Antibody Fv variants against universal stress protein G

The target is bacterial universal stress protein G: MYKTIIMPVDVFEMELSDKAIRHAEFLAQQDGVIHLLHVLPGSASMSLHRFAADVRRFEEHLQHEAETRLQTMVGHFSIDPSRIKTHVRFGSVRDVVNEMAKSWMRMSW

The starting Fv, numbered sequentially along each chain, is: VH: QVQLVQSGAEVKKPGASVKVSCKASGYPVIMYYMHWVRQAPGQGLEWMGRISIYLGKIKYAPRLQDRVTMTRDTSTSTVYMELSSLRSEDTAVYYCARTDVNLESNYWGQGTTVTVSS VL: DVVMTQSPLSLPVTLGQPASISCKSSQSLLNGLNEMLLHWFQQRPGQSPRRLIYKASNLASGVPDRFSGSGSGTDFTLKISRVEAEDVGVYYCMQSVKSTPTFGQGTRLEIK

Predicted complex (target, then binder):
């Protein structure tokens, strides 16, 4: 039985699907929590030295826009909004998902 | 203060390639999307593709994807569009245009005329 | 591809009078985030296009409020409440709901 569902999404590039939303709700059952996750690539490995402040403001803008789009997406779910958490992270989807799963295993003690 | 300045007019023969540049000033080119849109003489607008360096995303119009390449040079804040295997119907004005992820921005280059003639 | 059909294709208007341009799409332009992804552009003679309206009804920065957009689903309208000489040009609608944006054929506005 799954109590925690991680749903990676690309809120800037993908068309939202009712099918994907209904599937996540099915997996969450009566008391599961859905985590909507958007991962931005980040700029740590890029050579951006002369634009660092501008890039930081740009990343803050993208993070804010992604957060807003994730909140709008919450409204398309039928389940209680308190069972839906939104996350914007930087890095790779695989690493972020693994780290989130590890943190919840520690908390379930 | 955002400006998009494109390279000058080009005359090409069928079968050749053309590479149009779009230099961004007032912001780093890695930011926002850069689109390419073309307009044949007396015709409407045709979307060719877009590039976002930060997001690592490039999308081409399916009708052109075998012939169009979009690249960048972040050191000069410049984006390039290259169209290969030119045909007479590729004669057009080529525009670059900047948008953000919510499509609110309204900045266009001045246009680059490409003429393909035998 | 989503087909965008504008009418009329040619629109002579008396200075100071209203103008209205229709845009119809072959499928709904509503995305799953409740956004209507229809945009309007103006191209004055000899100039690059500029965006007038985004997401059906939002006025772009620097665009006079005599321009307005309305509609939903597949039927959209651009209105100019009082046409001025500077409004001469070609007007395009564009959809961005699908992965390949497409434009309408354009409507040429002229002062008669």

All structures and binding outcomes here are computational predictions, and none has been measured.

The first design combines heavy-chain Y54F and N102R. Tyr54 lies against target Pro41, Gly42, Met46, Phe58, Glu59 and Leu62, hydrogen bonding to Glu59 and the Gly42 backbone, while Asn102 only grazes target Glu65 and Arg69. The pair is a predicted loss against the starting Fv, which remains the incumbent. No reliable pose emerges. Removing the tyrosine hydroxyl plausibly costs hydrogen bonds, but its effect cannot be separated from the arginine's.

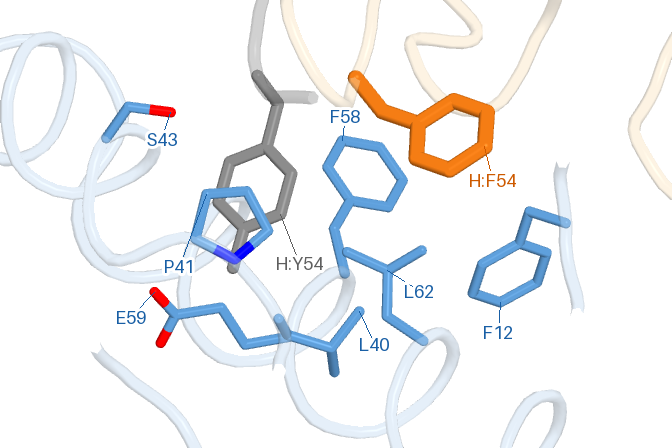
Heavy-chain Y54F, with the old side chain gray, the new one orange, and target Phe12, Leu40, Pro41, Ser43, Phe58, Glu59 and Leu62 blue. Here and below, any dashes link polar atoms that lie close in one sampled model; the text goes by what most predictions agree on, which may be fewer bonds.

Heavy-chain N102R is next paired with heavy-chain Y32H, which replaces a CDR-H1 ring resting on target Phe58. This design comes out behind in the prediction, and its placement is also uncertain. The shared arginine is a suspect, although histidine may also be a poorer partner for Phe58.

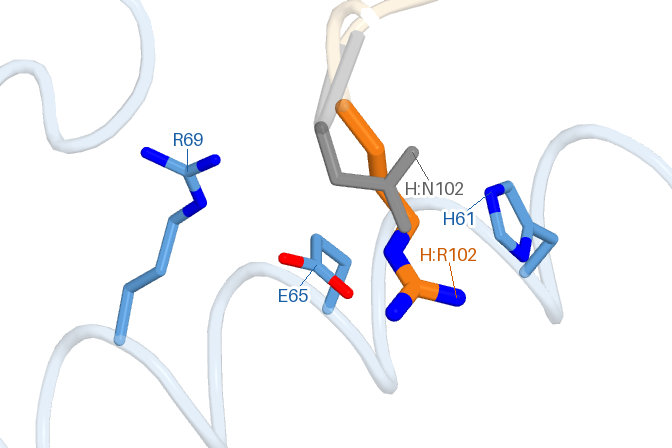
Heavy-chain N102R beside target His61, Glu65 and Arg69.

Light-chain G32L adds a side chain in CDR-L1, where glycine offers only a backbone hydrogen bond to target His76. The modelled interface improves, and this design becomes the incumbent. Leucine keeps that bond and packs against target Met14, Leu16, Ser17 and His76, while light-chain Leu33 also reaches Met14. It probably covers a partly hydrophobic patch that glycine leaves open.

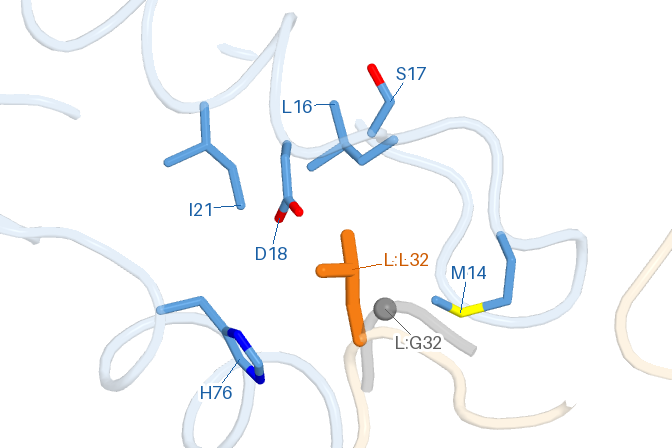
Light-chain G32L among target Met14, Leu16, Ser17, Asp18, Ile21 and His76.

Heavy-chain I30M changes a CDR-H1 residue in marginal contact with target Met46, Leu48 and Val55. Predicted affinity decreases. Methionine settles against Met46 and Leu48, while light-chain Leu32 loses target Ser17. These contacts do not clearly explain the loss, though ordering a more flexible side chain may carry a cost.

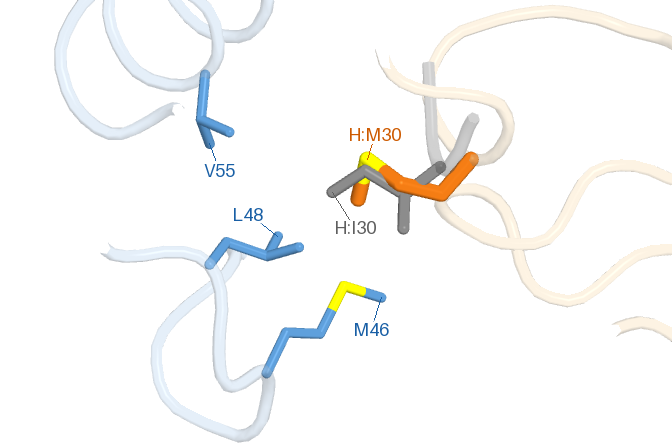
Heavy-chain I30M near target Met46, Leu48 and Val55.

In CDR-H3, heavy-chain N102D replaces an asparagine that now rests against target Glu65. The mutation is predicted to destabilize the complex. Aspartate puts a negative charge close to that glutamate, and heavy-chain Tyr32 loses target Phe58. Repulsion is a likely cause, yet both designs with arginine here also fall behind, so the opposite charge is no evident remedy.

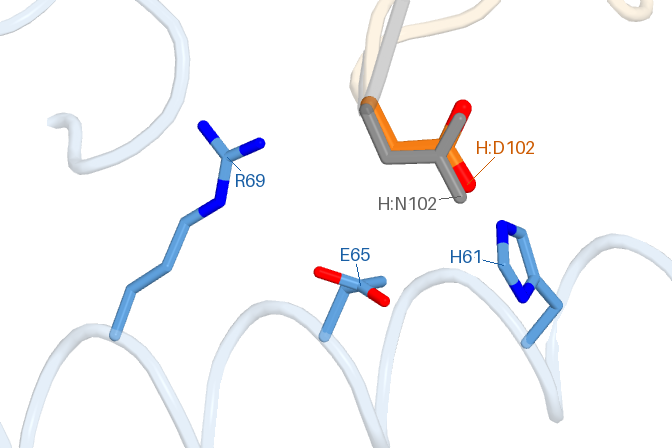
Heavy-chain N102D with target His61, Glu65 and Arg69.

Heavy-chain Y54L and D100Q come together. Tyr54 in CDR-H2 bridges the target's Pro41 loop and Phe58 helix, and Asp100 in CDR-H3 hydrogen bonds to target His61. The predicted loss is large, with no dependable pose to inspect. Leucine lacks both the ring and the hydroxyl, which probably matters, but the glutamine may contribute too.

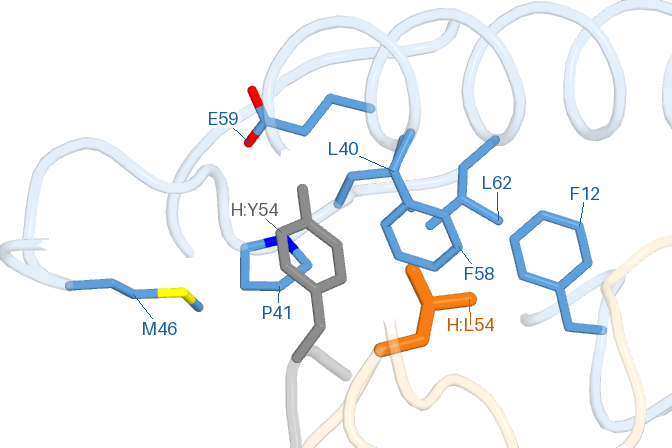
Heavy-chain Y54L laid onto the incumbent's pose, with target Phe12, Leu40, Pro41, Met46, Phe58, Glu59 and Leu62.

Heavy-chain P28N exchanges a CDR-H1 proline that touches target Phe51 and Asp54. It yields a predicted gain and joins light-chain G32L in the incumbent. Asparagine hydrogen bonds to the backbone of target Arg50 and lies against Phe51 and Val55, although light-chain Leu32 loses target Ser17. A small amide seems well suited to the accessible backbone of this target loop.

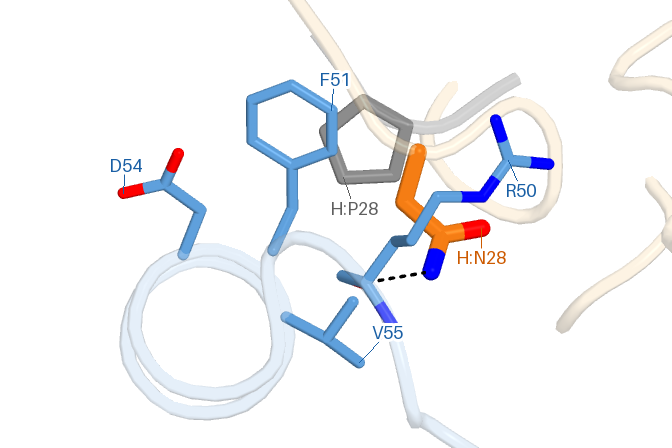
Heavy-chain P28N beside target Arg50, Phe51, Asp54 and Val55.

Heavy-chain Y54V alters the tyrosine alone, whose contacts now also include target Ser43 and Met46. Predicted affinity decreases sharply, and the Fv cannot be placed with confidence. This time the effect belongs to position 54. A short, branched side chain presumably cannot span loop and helix or replace the hydrogen bonds to target Gly42 and Glu59.

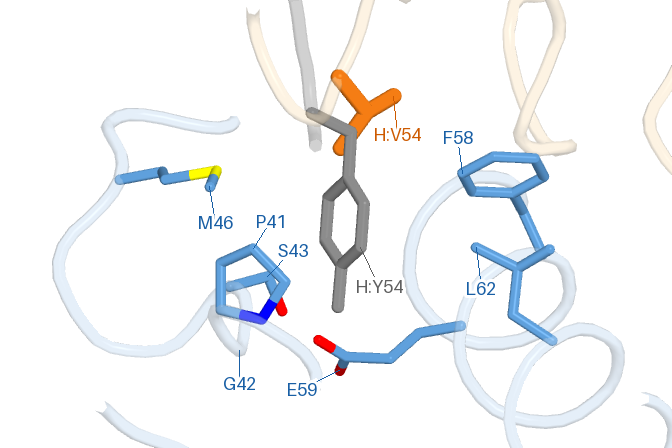
Heavy-chain Y54V laid onto the incumbent's pose, with target Pro41, Gly42, Ser43, Met46, Phe58, Glu59 and Leu62.

Heavy-chain N106D and light-chain S99I change CDR-H3 and CDR-L3 residues that have no persistent contact with the target. The prediction is essentially unchanged, so neither is kept. Asp106 remains unengaged, while Ile99 meets target Glu15 through packing and a backbone hydrogen bond. Added contacts evidently need not bring a net benefit.

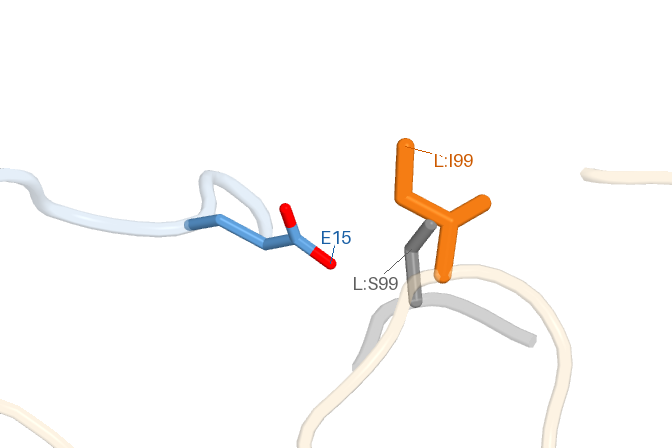
Light-chain S99I next to target Glu15.

Another design couples heavy-chain L55F and V101I. Leu55 skims target Leu40 and Pro41, while Val101 sits on target Phe12 and Leu62 and hydrogen bonds through its backbone to Arg69. It comes out level in the prediction, and the incumbent stands. Phe55 engages target Phe12, Leu40, Pro41 and Leu62. Ile101 keeps the valine's packing but loses the Arg69 bond, and heavy-chain Tyr54 loses target Ser43, so gains and losses may cancel.

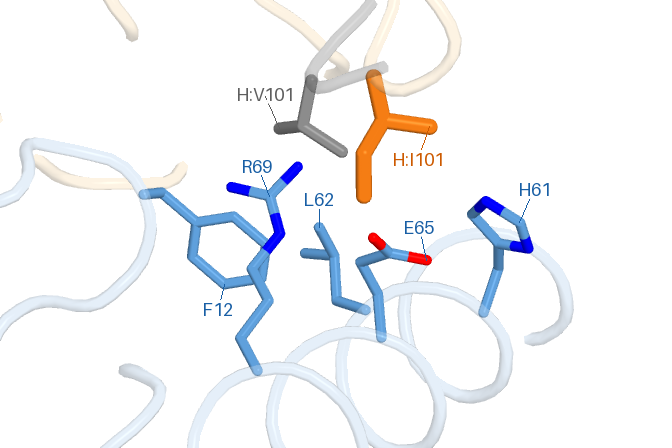
Heavy-chain V101I among target Phe12, His61, Leu62, Glu65 and Arg69.

Light-chain L59R puts a charge at a CDR-L2 position with no lasting target contact. Predicted affinity holds about steady, and leucine stays. Arginine finds no partner either, which probably explains the indifference.

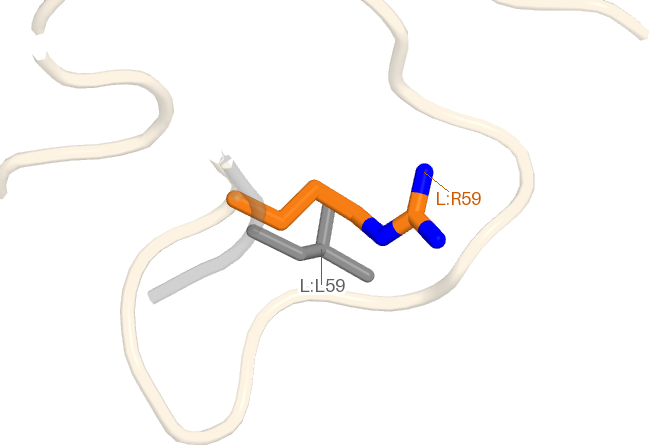
Light-chain L59R, with no target residue close enough to draw.

Heavy-chain L55V shortens the leucine at the edge of target Leu40 and Pro41. The modelled interface deteriorates markedly. Valine touches Pro41, but heavy-chain Asn28 loses its hold on target Arg50, Phe51 and Val55. New contacts, from heavy-chain Ile30 to target Phe58, heavy-chain Tyr32 to Leu62 and light-chain Asn34 to His76, do not compensate. Since phenylalanine is tolerated in the paired design, a shorter, beta-branched residue here may shift how the Fv sits.

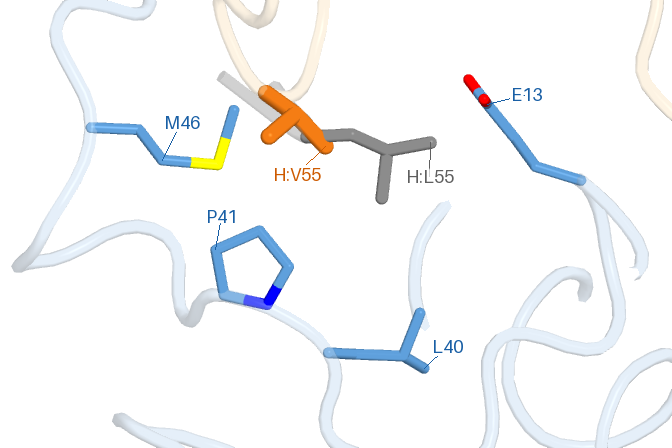
Heavy-chain L55V near target Glu13, Leu40, Pro41 and Met46.

Heavy-chain N106D now appears alone, replacing an asparagine with no regular target partner. There is no appreciable predicted change, and it is not carried forward. Aspartate likewise stays out of the interface, consistent with a neutral role in the earlier pair.

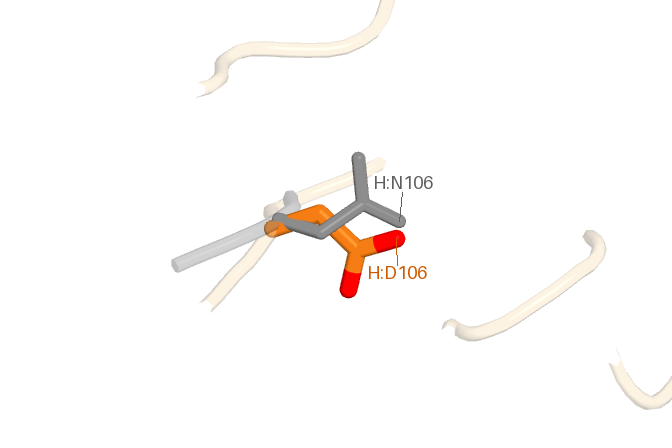
Heavy-chain N106D, with no target residue near enough to show.

Light-chain S99I and T100P alter adjacent CDR-L3 residues, neither in steady contact with the target. Together they are predicted to stabilize the complex, and both enter the incumbent. Ile99 packs against target Met14 and Glu15, with a backbone hydrogen bond to Glu15, while Pro100 makes no stable contact. Heavy-chain Trp47 and Arg50 close on target Met14, and heavy-chain Leu55 reaches Phe12. In exchange, target Glu13 loses its hydrogen bond with heavy-chain Tyr33 and its salt bridge with heavy-chain Arg50. Because S99I brings no gain alongside N106D, proline may shape the loop to help bury Met14, though T100P is never tested alone.

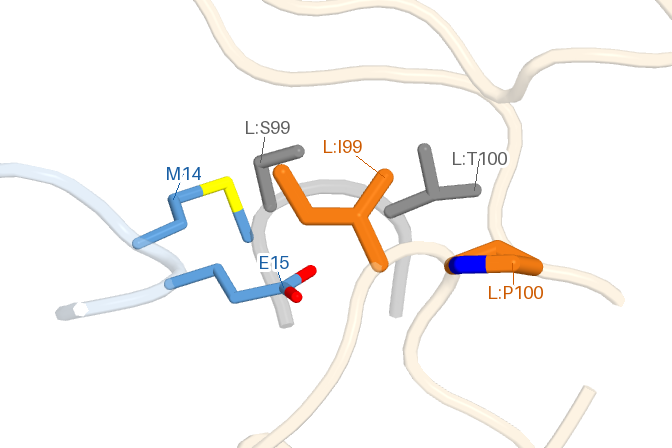
Light-chain S99I and T100P with target Met14 and Glu15.

Heavy-chain N28W replaces the asparagine that now hydrogen bonds to the backbone of target Leu48 and Arg50 and touches Phe51 and Val55. The design comes out far behind in the prediction. Tryptophan lies against target Met46, His49, Phe51 and Val55, but the backbone bonds disappear. Heavy-chain Trp47 and Arg50 also release target Met14, and the Glu13 salt bridge returns. As with proline, packing alone seems a poor substitute for the amide's hydrogen bonding.

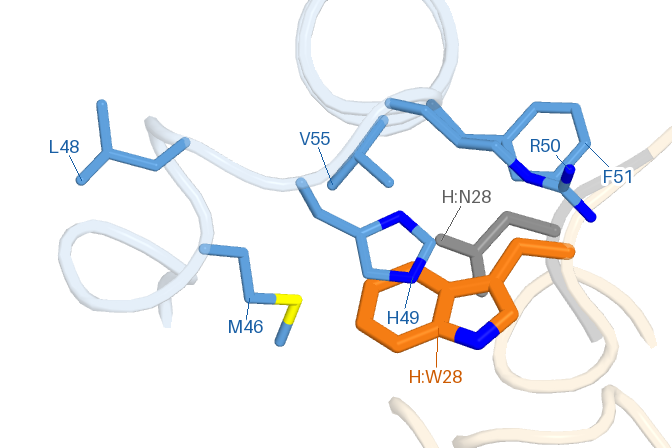
Heavy-chain N28W among target Met46, Leu48, His49, Arg50, Phe51 and Val55.

The best design of the series carries heavy-chain P28N and light-chain G32L, S99I and T100P. Its interface is confidently modelled, and its predicted gain over the start is large.

Its sequence is: VH: QVQLVQSGAEVKKPGASVKVSCKASGYNVIMYYMHWVRQAPGQGLEWMGRISIYLGKIKYAPRLQDRVTMTRDTSTSTVYMELSSLRSEDTAVYYCARTDVNLESNYWGQGTTVTVSS VL: DVVMTQSPLSLPVTLGQPASISCKSSQSLLNLLNEMLLHWFQQRPGQSPRRLIYKASNLASGVPDRFSGSGSGTDFTLKISRVEAEDVGVYYCMQSVKIPPTFGQGTRLEIK

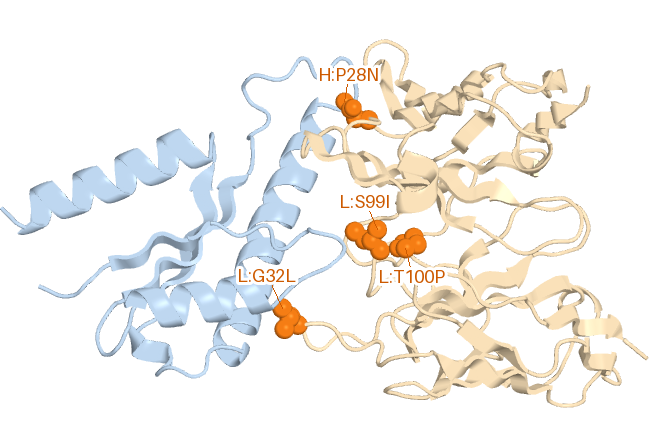
The whole final complex, with the target pale blue, the binder pale orange and the side chains that differ from the start as orange spheres.

Against this target, the predictions favor tyrosine at heavy-chain 54, packed between loop and helix and hydrogen bonded to target Gly42 and Glu59. Around it, heavy-chain Met31 and Tyr32 cover target Phe58, heavy-chain Leu55 and Val101 cover Phe12, and heavy-chain Lys57 pairs with Asp10. Heavy-chain 28 does best with a small amide that can bond to the target backbone at Leu48 and Arg50. On the light chain, the predictions favor leucine at 32, against target Leu16 and His76, and isoleucine at 99 together with proline at 100, by target Met14 and Glu15.

They argue against small aliphatic residues at heavy-chain 54, valine at 55, tryptophan at 28, methionine at 30 and aspartate at 102, with arginine there also suspect. Adding charge away from the interface, at heavy-chain 106 or light-chain 59, is expected to offer little.